An arginine sits in a loop of the target, with an aspartate and an isoleucine just before it, offering a binder positive charge, negative charge and a greasy side chain in one short stretch. The target is a domain of the human collagen alpha-1(XXI) chain, UniProt Q96P44.

Target sequence: GFDILLGLDVNKKVKKRIQLSPKKIKGYEVTSKVDLSELTSNVFPEGLPPSYVFVSTQRFKVKKIWDLWRILTIDGRPQIAVTLNGVDKILLFTTTSVINGSQVVTFANPQVKTLFDEGWHQIRLLVTEQDVTLYIDDQQIENKPLHPVLGILINGQTQIGKYSGKEETVQFDVQKLRIYCDP

The binder is a nanobody that starts as: EVQLVESGGGVVQPGGSLRLSCAASGFTFSDYALYWYRQAAGIERELIASIYSGGSTNYVDSVKGRFTISRDNSENTMYLQMNSLRAEDTGLYYCARVEYTYVWGSYKYFDYWGQGTLVTVSS

Predicted complex (target, then binder):
């Protein structure tokens, strides 16, 4: 598995903590002045398998469109992204595709709107070669088909907490951001 | 209006150095990654280097170790320091800003370019 928070040195870059007790850190308070970016080759040196599970636990007040996690090509185009659209209160998943290089899956089920209530929520995306399934707070929300995927290029940047299309950091709180691979 | 203006091109001997500048206006400079591309005669433009707002950089293999991209967010200017220049580095050098936005089911891309600055490496 891959800990994206560790891979982007979040513990060194983000000084503000959300603490449960003096020695128990619950999460990180990310401010707009922090740059959470790293070369994809340093985070995912062997790329990503076609099947994996993405898990994040976050809260945010942002009402714009932002990428919780994205992997960009060297020329700045998204290959993978988990996007929170605060305007329509929906979740978007971007991955690679043999057909057009990339594909975007829209999760617009009314239950997705709960992500935007400013409380802590867990997002889980179970990605297989044929489909992607969204879970919110351990409840299965939707399953949607995928076109066959390509591997990712690792010569660009992996980032968390950026407004879509921009390099500006989103203010949000995060506890967990991990990839789990099937054996 | 987004504007990108390159400067610093010229004629230089092999092994020489040049520093290119890209002055930007019409947008919040620090919000965007920026790119240098080049175009030799009869060839499509090729990416040579990129720089992100936090200062991290990427280079294509043909320029690694010879070229250095940098930016000064306070002056809204990106630079390309080119050392150990070779004849094959001759071409028109462009700075670029790439932008994307989500549209339903896809992304729409907007590329903004300067007019270019000419670099000629000749003996």
């Amino acid at each position: 598995g891959f800990d994206i928070l560790l891979g982007l040195d979040v513990n060194k870059k983000v000084k503000k903590r959300i603490q449960l007790s003096p020695k128990k850190i619950k999460g990180y308070e990310v401010t707009s002045k922090v740059d959470l970016s790293e070369l994809t080759s340093n985070v995912f040196p062997e790329g990503l398998p076609p099947s994996y599970v993405f898990v994040s636990t976050q809260r945010f007040k942002v009402k714009k469109i932002w990428d919780l996690w994205r992997i960009l090509t060297i020329d700045g185009r998204p290959q993978i992204a988990v996007t929170l659209n605060g305007v329509d209160k929906i979740l978007l998943f971007t991955t690679t595709s043999v057909i057009n290089g990339s594909q975007v899956v829209t999760f617009a089920n009314p239950q997705v709107k709960t992500l935007f209530d400013e409380g802590w929520h867990q997002i889980r995306l179970l990605v297989t070669e044929q489909d992607v399934t969204l879970y919110i707070d351990d409840q299965q929300i939707e399953n949607k088909p995928l076109h066959p995927v390509l591997g990712i290029l690792i010569n660009g940047q992996t980032q968390i907490g950026k407004y879509s299309g921009k390099e500006e950091t989103v203010q949000f709180d995060v506890q967990k951001l991990r990839i789990y691979c099937d054996p | 209006e987004v504007q990108l203006v390159e400067s610093g091109g010229g004629v230089v001997q092999p092994g020489g150095s040049l520093r290119l500048s890209c002055a930007a206006s019409g947008f919040t400079f620090s919000d965007y990654a920026l790119y240098w591309y080049r175009q030799a005669a009869g060839i499509e433009r090729e990416l040579i280097a990129s720089i992100y707002s936090g200062g991290s950089t990427n280079y294509v293999d043909s320029v690694k170790g010879r070229f250095t991209i940098s930016r000064d967010n306070s002056e809204n200017t990106m630079y390309l320091q080119m050392n150990s220049l070779r004849a094959e580095d001759t071409g028109l050098y462009y700075c670029a800003r790439v932008e994307y936005t989500y549209v339903w089911g896809s992304y729409k891309y907007f590329d903004y370019w300067g007019q270019g600055t000419l670099v000629t490496v000749s003996s």

All structures and outcomes here are a model's predictions rather than measurements, and real binding may differ. Numbering runs sequentially along each chain, not by an antibody scheme.

The arginine is R77. At the start, the binder's CDR3 loop forms a salt bridge to it through D111, while Y100 in that loop hydrogen bonds to target D67 and R70. CDR1 lies against target K166 and E167, and CDR2 reaches target I74 and Q157. Each variant is built from, and compared with, the best so far, called the working design.

Q: In CDR3, K108 has no lasting contact, and Y109 rests on target R77 and P78. What comes of K to E at position 108 with Y to T at position 109?

A: The pair is predicted to boost binding and gives the new working design. T109 hydrogen bonds to target R77, E108 stays free, and binder Y102 gains hydrogen bonds to target D67 and T83. The smaller threonine may let the loop settle differently, though neither mutation is tested alone.

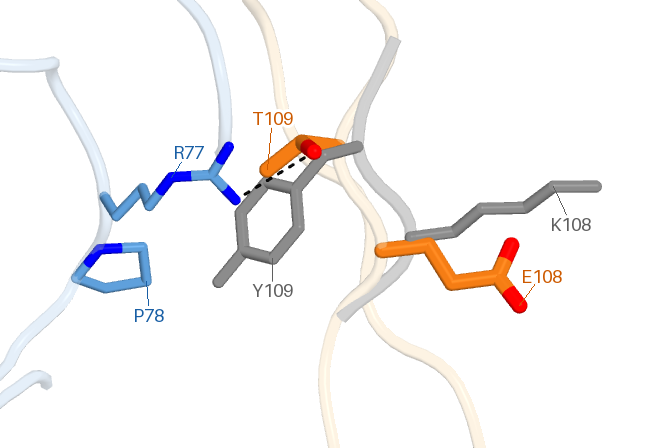
Y to T at position 109 and K to E at position 108, with old side chains gray, new ones orange, and target R77 and P78 blue. Each close-up shows one of several predicted models, with close polar atoms joined by dashes; the description keeps to bonds found in a majority of the models.

Q: Binder S56 grazes target Q157, T101 has no stable partner, and T109 bonds to target R77. How do S to R at position 56, T to D at position 101 and T to Y at position 109 fare?

A: The variant underperforms badly in silico. R56 forms a salt bridge with target E38 but nears the like charge of target K13. Y109 returns to target P78, and binder G105 loses its backbone hydrogen bond to target V104. A disturbed CDR3 may outweigh the new bridge.

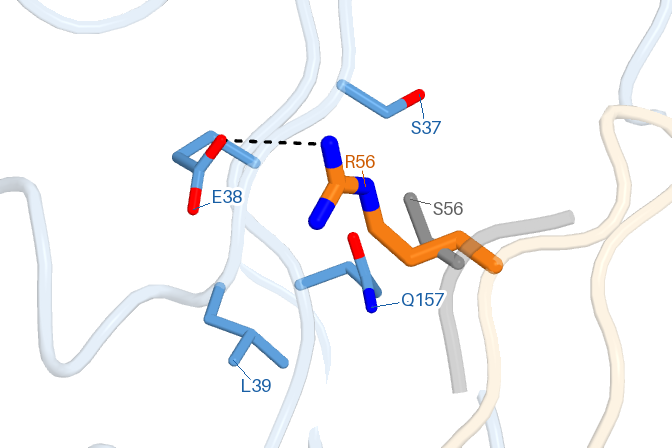
S to R at position 56, with target S37, E38, L39 and Q157.

Q: In CDR1, D31 bonds backbone to backbone with target E167 and lies against the similarly charged E168. What does D to S at position 31 do?

A: Predicted binding is about the same, so D31 stays. Serine keeps the backbone bond, which needs no particular side chain, and sheds the charge. The repulsion apparently costs little.

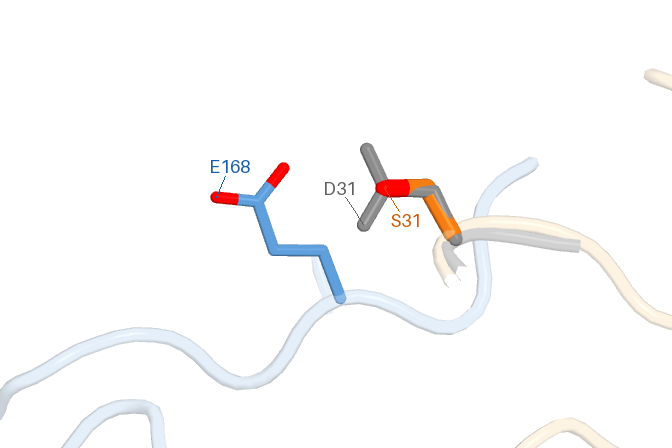
D to S at position 31, beside target E168.

Q: With binder D31 against target E167 and E168, T101 unengaged and T109 on target R77, what follows from D to R at position 31, T to D at position 101 and T to Y at position 109?

A: This variant is far less likely to bind, by the model. It cannot be placed reliably on the target, so no contacts explain the result. Its CDR3 mutations also appear in the earlier large loss, which casts suspicion on them.

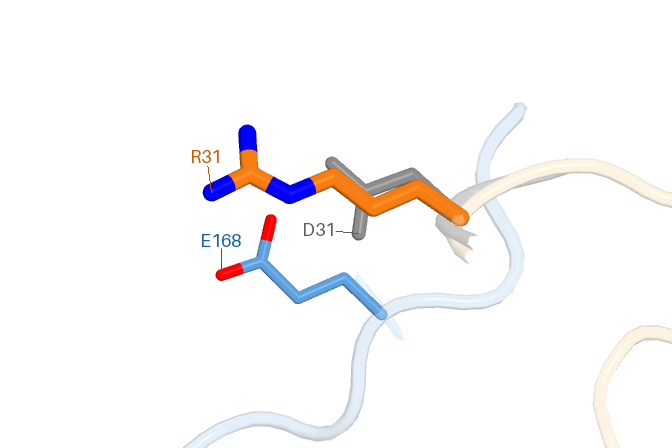
D to R at position 31, with target E168.

Q: Binder W104 leans on target T106. What if W to S at position 104 accompanies T to D at position 101, a residue without a partner, and T to Y at position 109, beside target R77?

A: The combination is computed to be strongly unfavorable. Neither S104 nor D101 holds a contact, and Y109 touches target R77 without threonine's hydrogen bond. Binder Y102 and G105 lose their bonds to target D67 and V104 respectively, again suggesting a displaced CDR3.

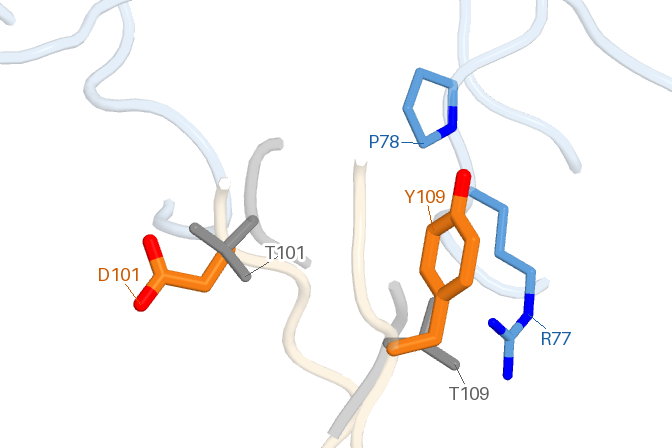
T to Y at position 109 and T to D at position 101, with target R77 and P78.

Q: Starting from those same contacts, how does T to W at position 109 do alongside T to D at position 101 and W to S at position 104?

A: These mutations are predicted to diminish binding and are dropped. W109 covers target G76 and R77, D101 brushes target I65, and S104 is out of contact. The same Y102 and G105 bonds vanish from the binder, and a larger ring seems not to compensate.

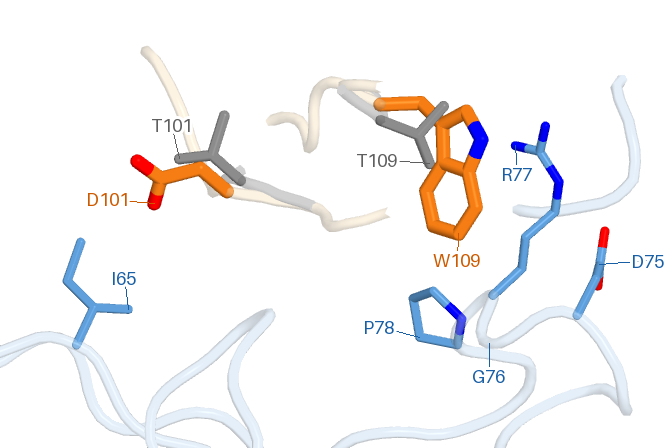
T to W at position 109 and T to D at position 101, with target I65, G76 and R77.

Q: In CDR2, N58 touches target I74 and hydrogen bonds to target Q157 and the N155 backbone. In CDR3, V98 scarcely reaches target D75 and G165. What about N to Y at position 58 with V to K at position 98?

A: This variant slightly outperforms the working design in silico and replaces it. Y58 stays on target I74 but gives up the hydrogen bonds. K98 forms a salt bridge with target D75, which plausibly repays its closeness to the positive R77.

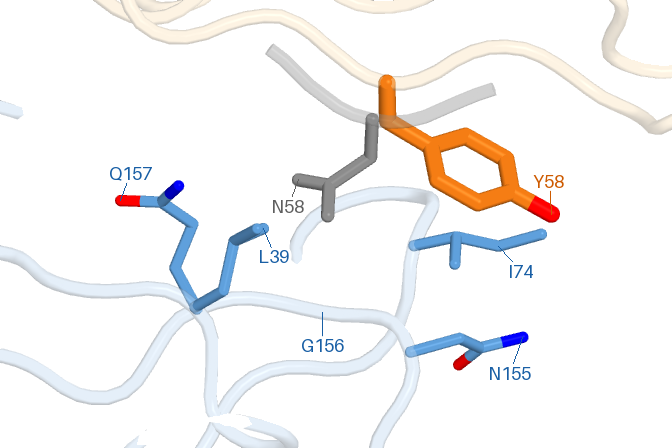
N to Y at position 58, with target I74, N155 and Q157.

Q: Binder K98 now pairs with target D75, and binder D31 still meets target E167 and E168. What is the effect of D to S at position 31 with K to V at position 98?

A: The pair is computed to be unfavorable. S31 keeps the backbone bond, but valine cannot make the salt bridge. Since the serine alone was neutral earlier, losing the lysine is the likelier cause.

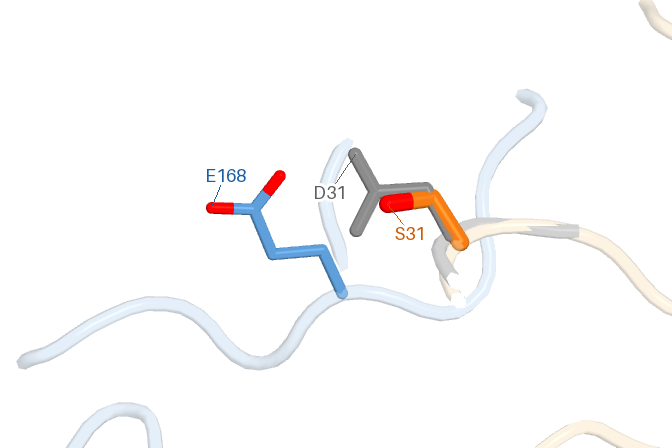
D to S at position 31, near target E168.

Q: Binder Y58 rests on target I74, K98 bridges to target D75, and T101 remains free. Where do Y to N at position 58, K to V at position 98 and T to D at position 101 lead?

A: By the model, the result is less likely to bind. N58 recovers its hydrogen bonds, V98 forfeits the bridge, and D101 finds no partner. Every variant carrying D101 loses ground, perhaps because the charge goes uncompensated, but it never comes alone.

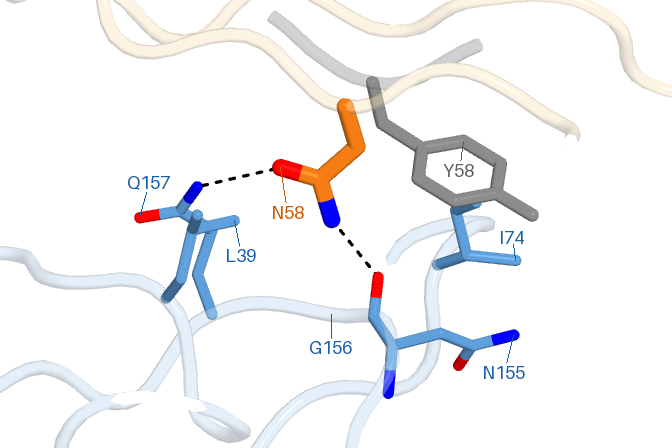
Y to N at position 58, with target I74, N155 and Q157.

Q: In CDR2, G54 only skims target D35. What happens with G to S at position 54?

A: The computed effect is neutral, and the mutation is not kept. Serine hydrogen bonds to target D35, and binder S53 gains a bond to target E167. Such bonds may merely replace those made with water.

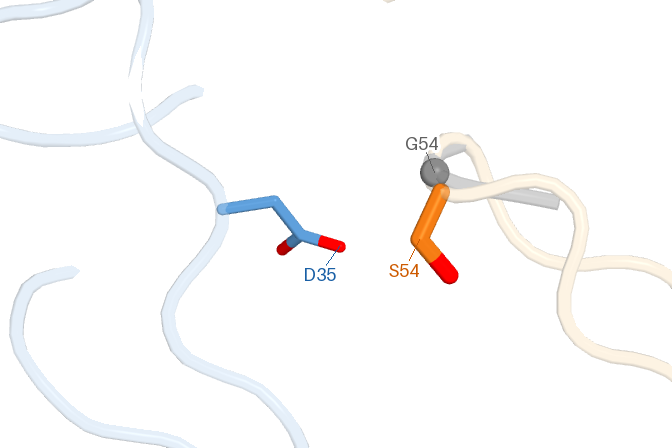
G to S at position 54, beside target D35.

Q: Binder A33 sits against target E167, with G54 still at the edge of target D35. How does A to S at position 33 combine with G to S at position 54?

A: The variant performs about level in silico and is set aside. S33 bonds to target Q157 and E167, and S54 also bonds to Q157. Binder D31 loses its backbone bond to target E167, so this looks like an even trade.

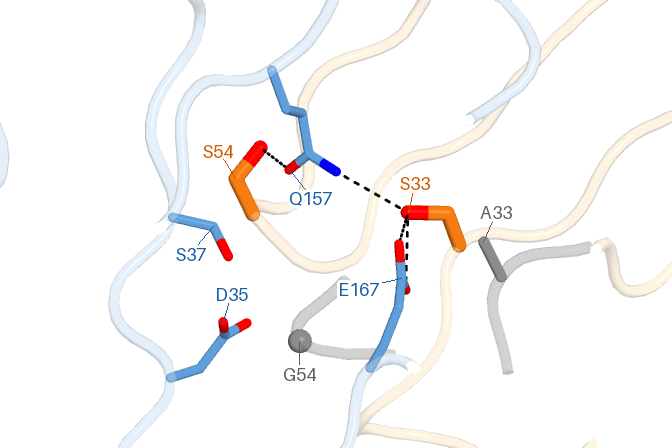
A to S at position 33 and G to S at position 54, with target D35, S37, Q157 and E167.

Q: In the current working design, T109 simply lies against target R77. What does T to E at position 109 bring?

A: Predicted binding hardly moves, and threonine stays. Glutamate forms a salt bridge with target R77, but that arginine already has binder D111 as a partner, which may limit the value of another acid.

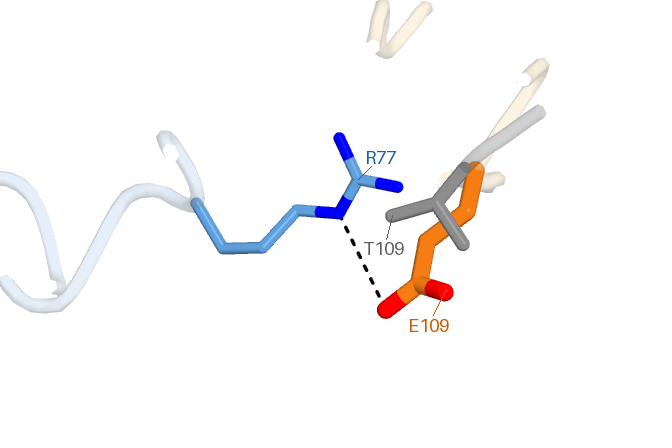
T to E at position 109, beside target R77.

Q: Binder G54, S56 and S106 make only glancing contact with target D35, Q157 and V104, respectively. What results from G to S at position 54, S to H at position 56 and S to T at position 106?

A: The variant is more likely to bind, by the model, and becomes the working design. H56 lies against target E38 and L39, S54 bonds to target D35 and Q157, and binder T106 remains peripheral. Binder Y35 and Y52 gain bonds to the target backbone at D75 and I74. As S54 alone changed little, histidine is a plausible contributor, though it is not isolated here.

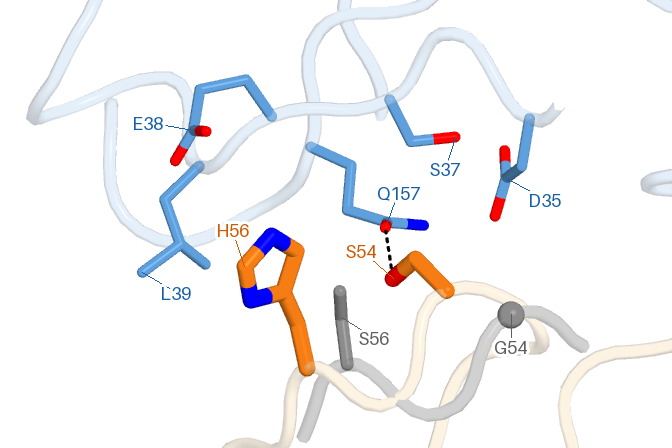
S to H at position 56 and G to S at position 54, with target D35, E38, L39 and Q157.

Q: Given that binder H56 covers target E38 and L39, how does H to I at position 56 compare?

A: It underperforms in silico, so histidine stays. Isoleucine touches target S37 instead, and binder Y35 loses its bonds to the backbone of target D75 and G76. A flat, polar ring probably suits this partly acidic patch better than a branched hydrocarbon.

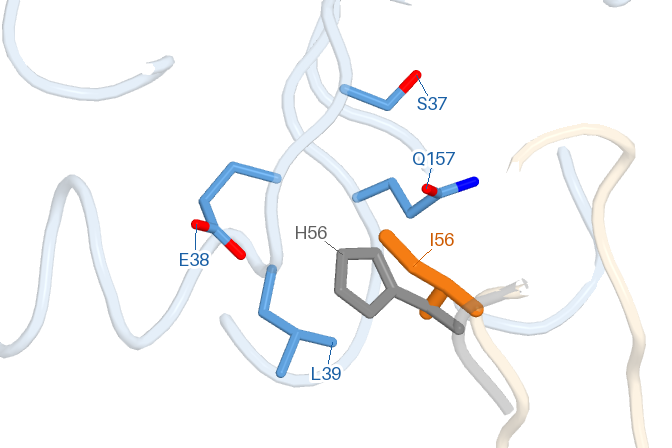
H to I at position 56, with target S37, E38 and L39.

Q: Binder Y52 bonds to the target's I74 backbone and rests on its Q157, binder T106 grazes target S102 and V104, and binder Y107 lies on target R77 and P78. What of Y to Q at position 52, T to M at position 106 and Y to T at position 107?

A: Together they are predicted to diminish binding sharply. Q52 touches target Q157 and E167 but lacks the backbone bond, M106 stays marginal, and T107 retains only target P78. Losing the broad tyrosine rings is a likely cause, though the blame cannot be divided.

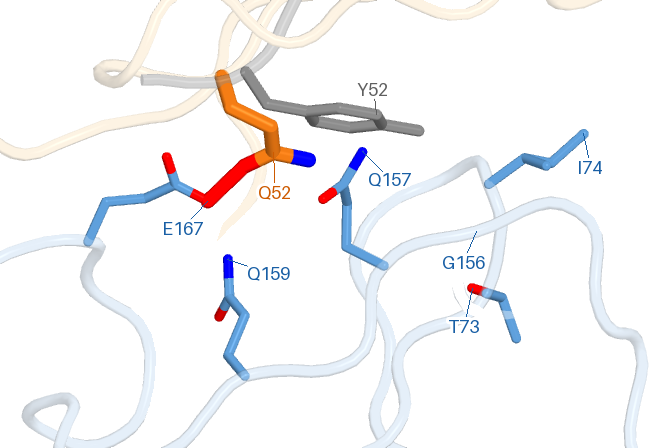
Y to Q at position 52, with target I74, Q157 and E167.

The best design overall carries S54, H56, Y58, K98, T106, E108 and T109. By the model, it is far more likely to bind than the starting nanobody, and its interface is predicted with confidence.

Final sequence: EVQLVESGGGVVQPGGSLRLSCAASGFTFSDYALYWYRQAAGIERELIASIYSSGHTYYVDSVKGRFTISRDNSENTMYLQMNSLRAEDTGLYYCARKEYTYVWGTYETFDYWGQGTLVTVSS

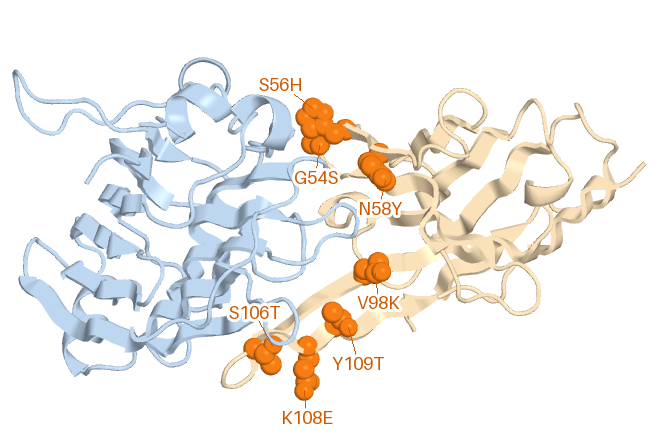
The final complex, with the target pale blue, the binder pale orange and side chains that differ from the start as orange spheres.

The predictions favor a binder that surrounds the target loop from I74 to P78, with lysine at position 98 for target D75, aspartate at 111 for target R77, and tyrosines at 35, 52, 58 and 107 for packing and, at the first two, bonds to the backbone. Binder Y100 and Y102 hydrogen bond around target D67, and binder G105 pairs with the backbone of target V104, though none of these is mutated here. Position 56 does well with histidine against target E38 and L39, while 109 accepts threonine or glutamate.

The predictions disfavor isoleucine at 56 and, on the evidence of combined mutations only, aspartate at 101, large aromatics at 109, valine at 98, and removal of the rings at 52, 104 and 107. Extra polar contacts from positions 33, 54 or 109 bring little predicted gain by themselves.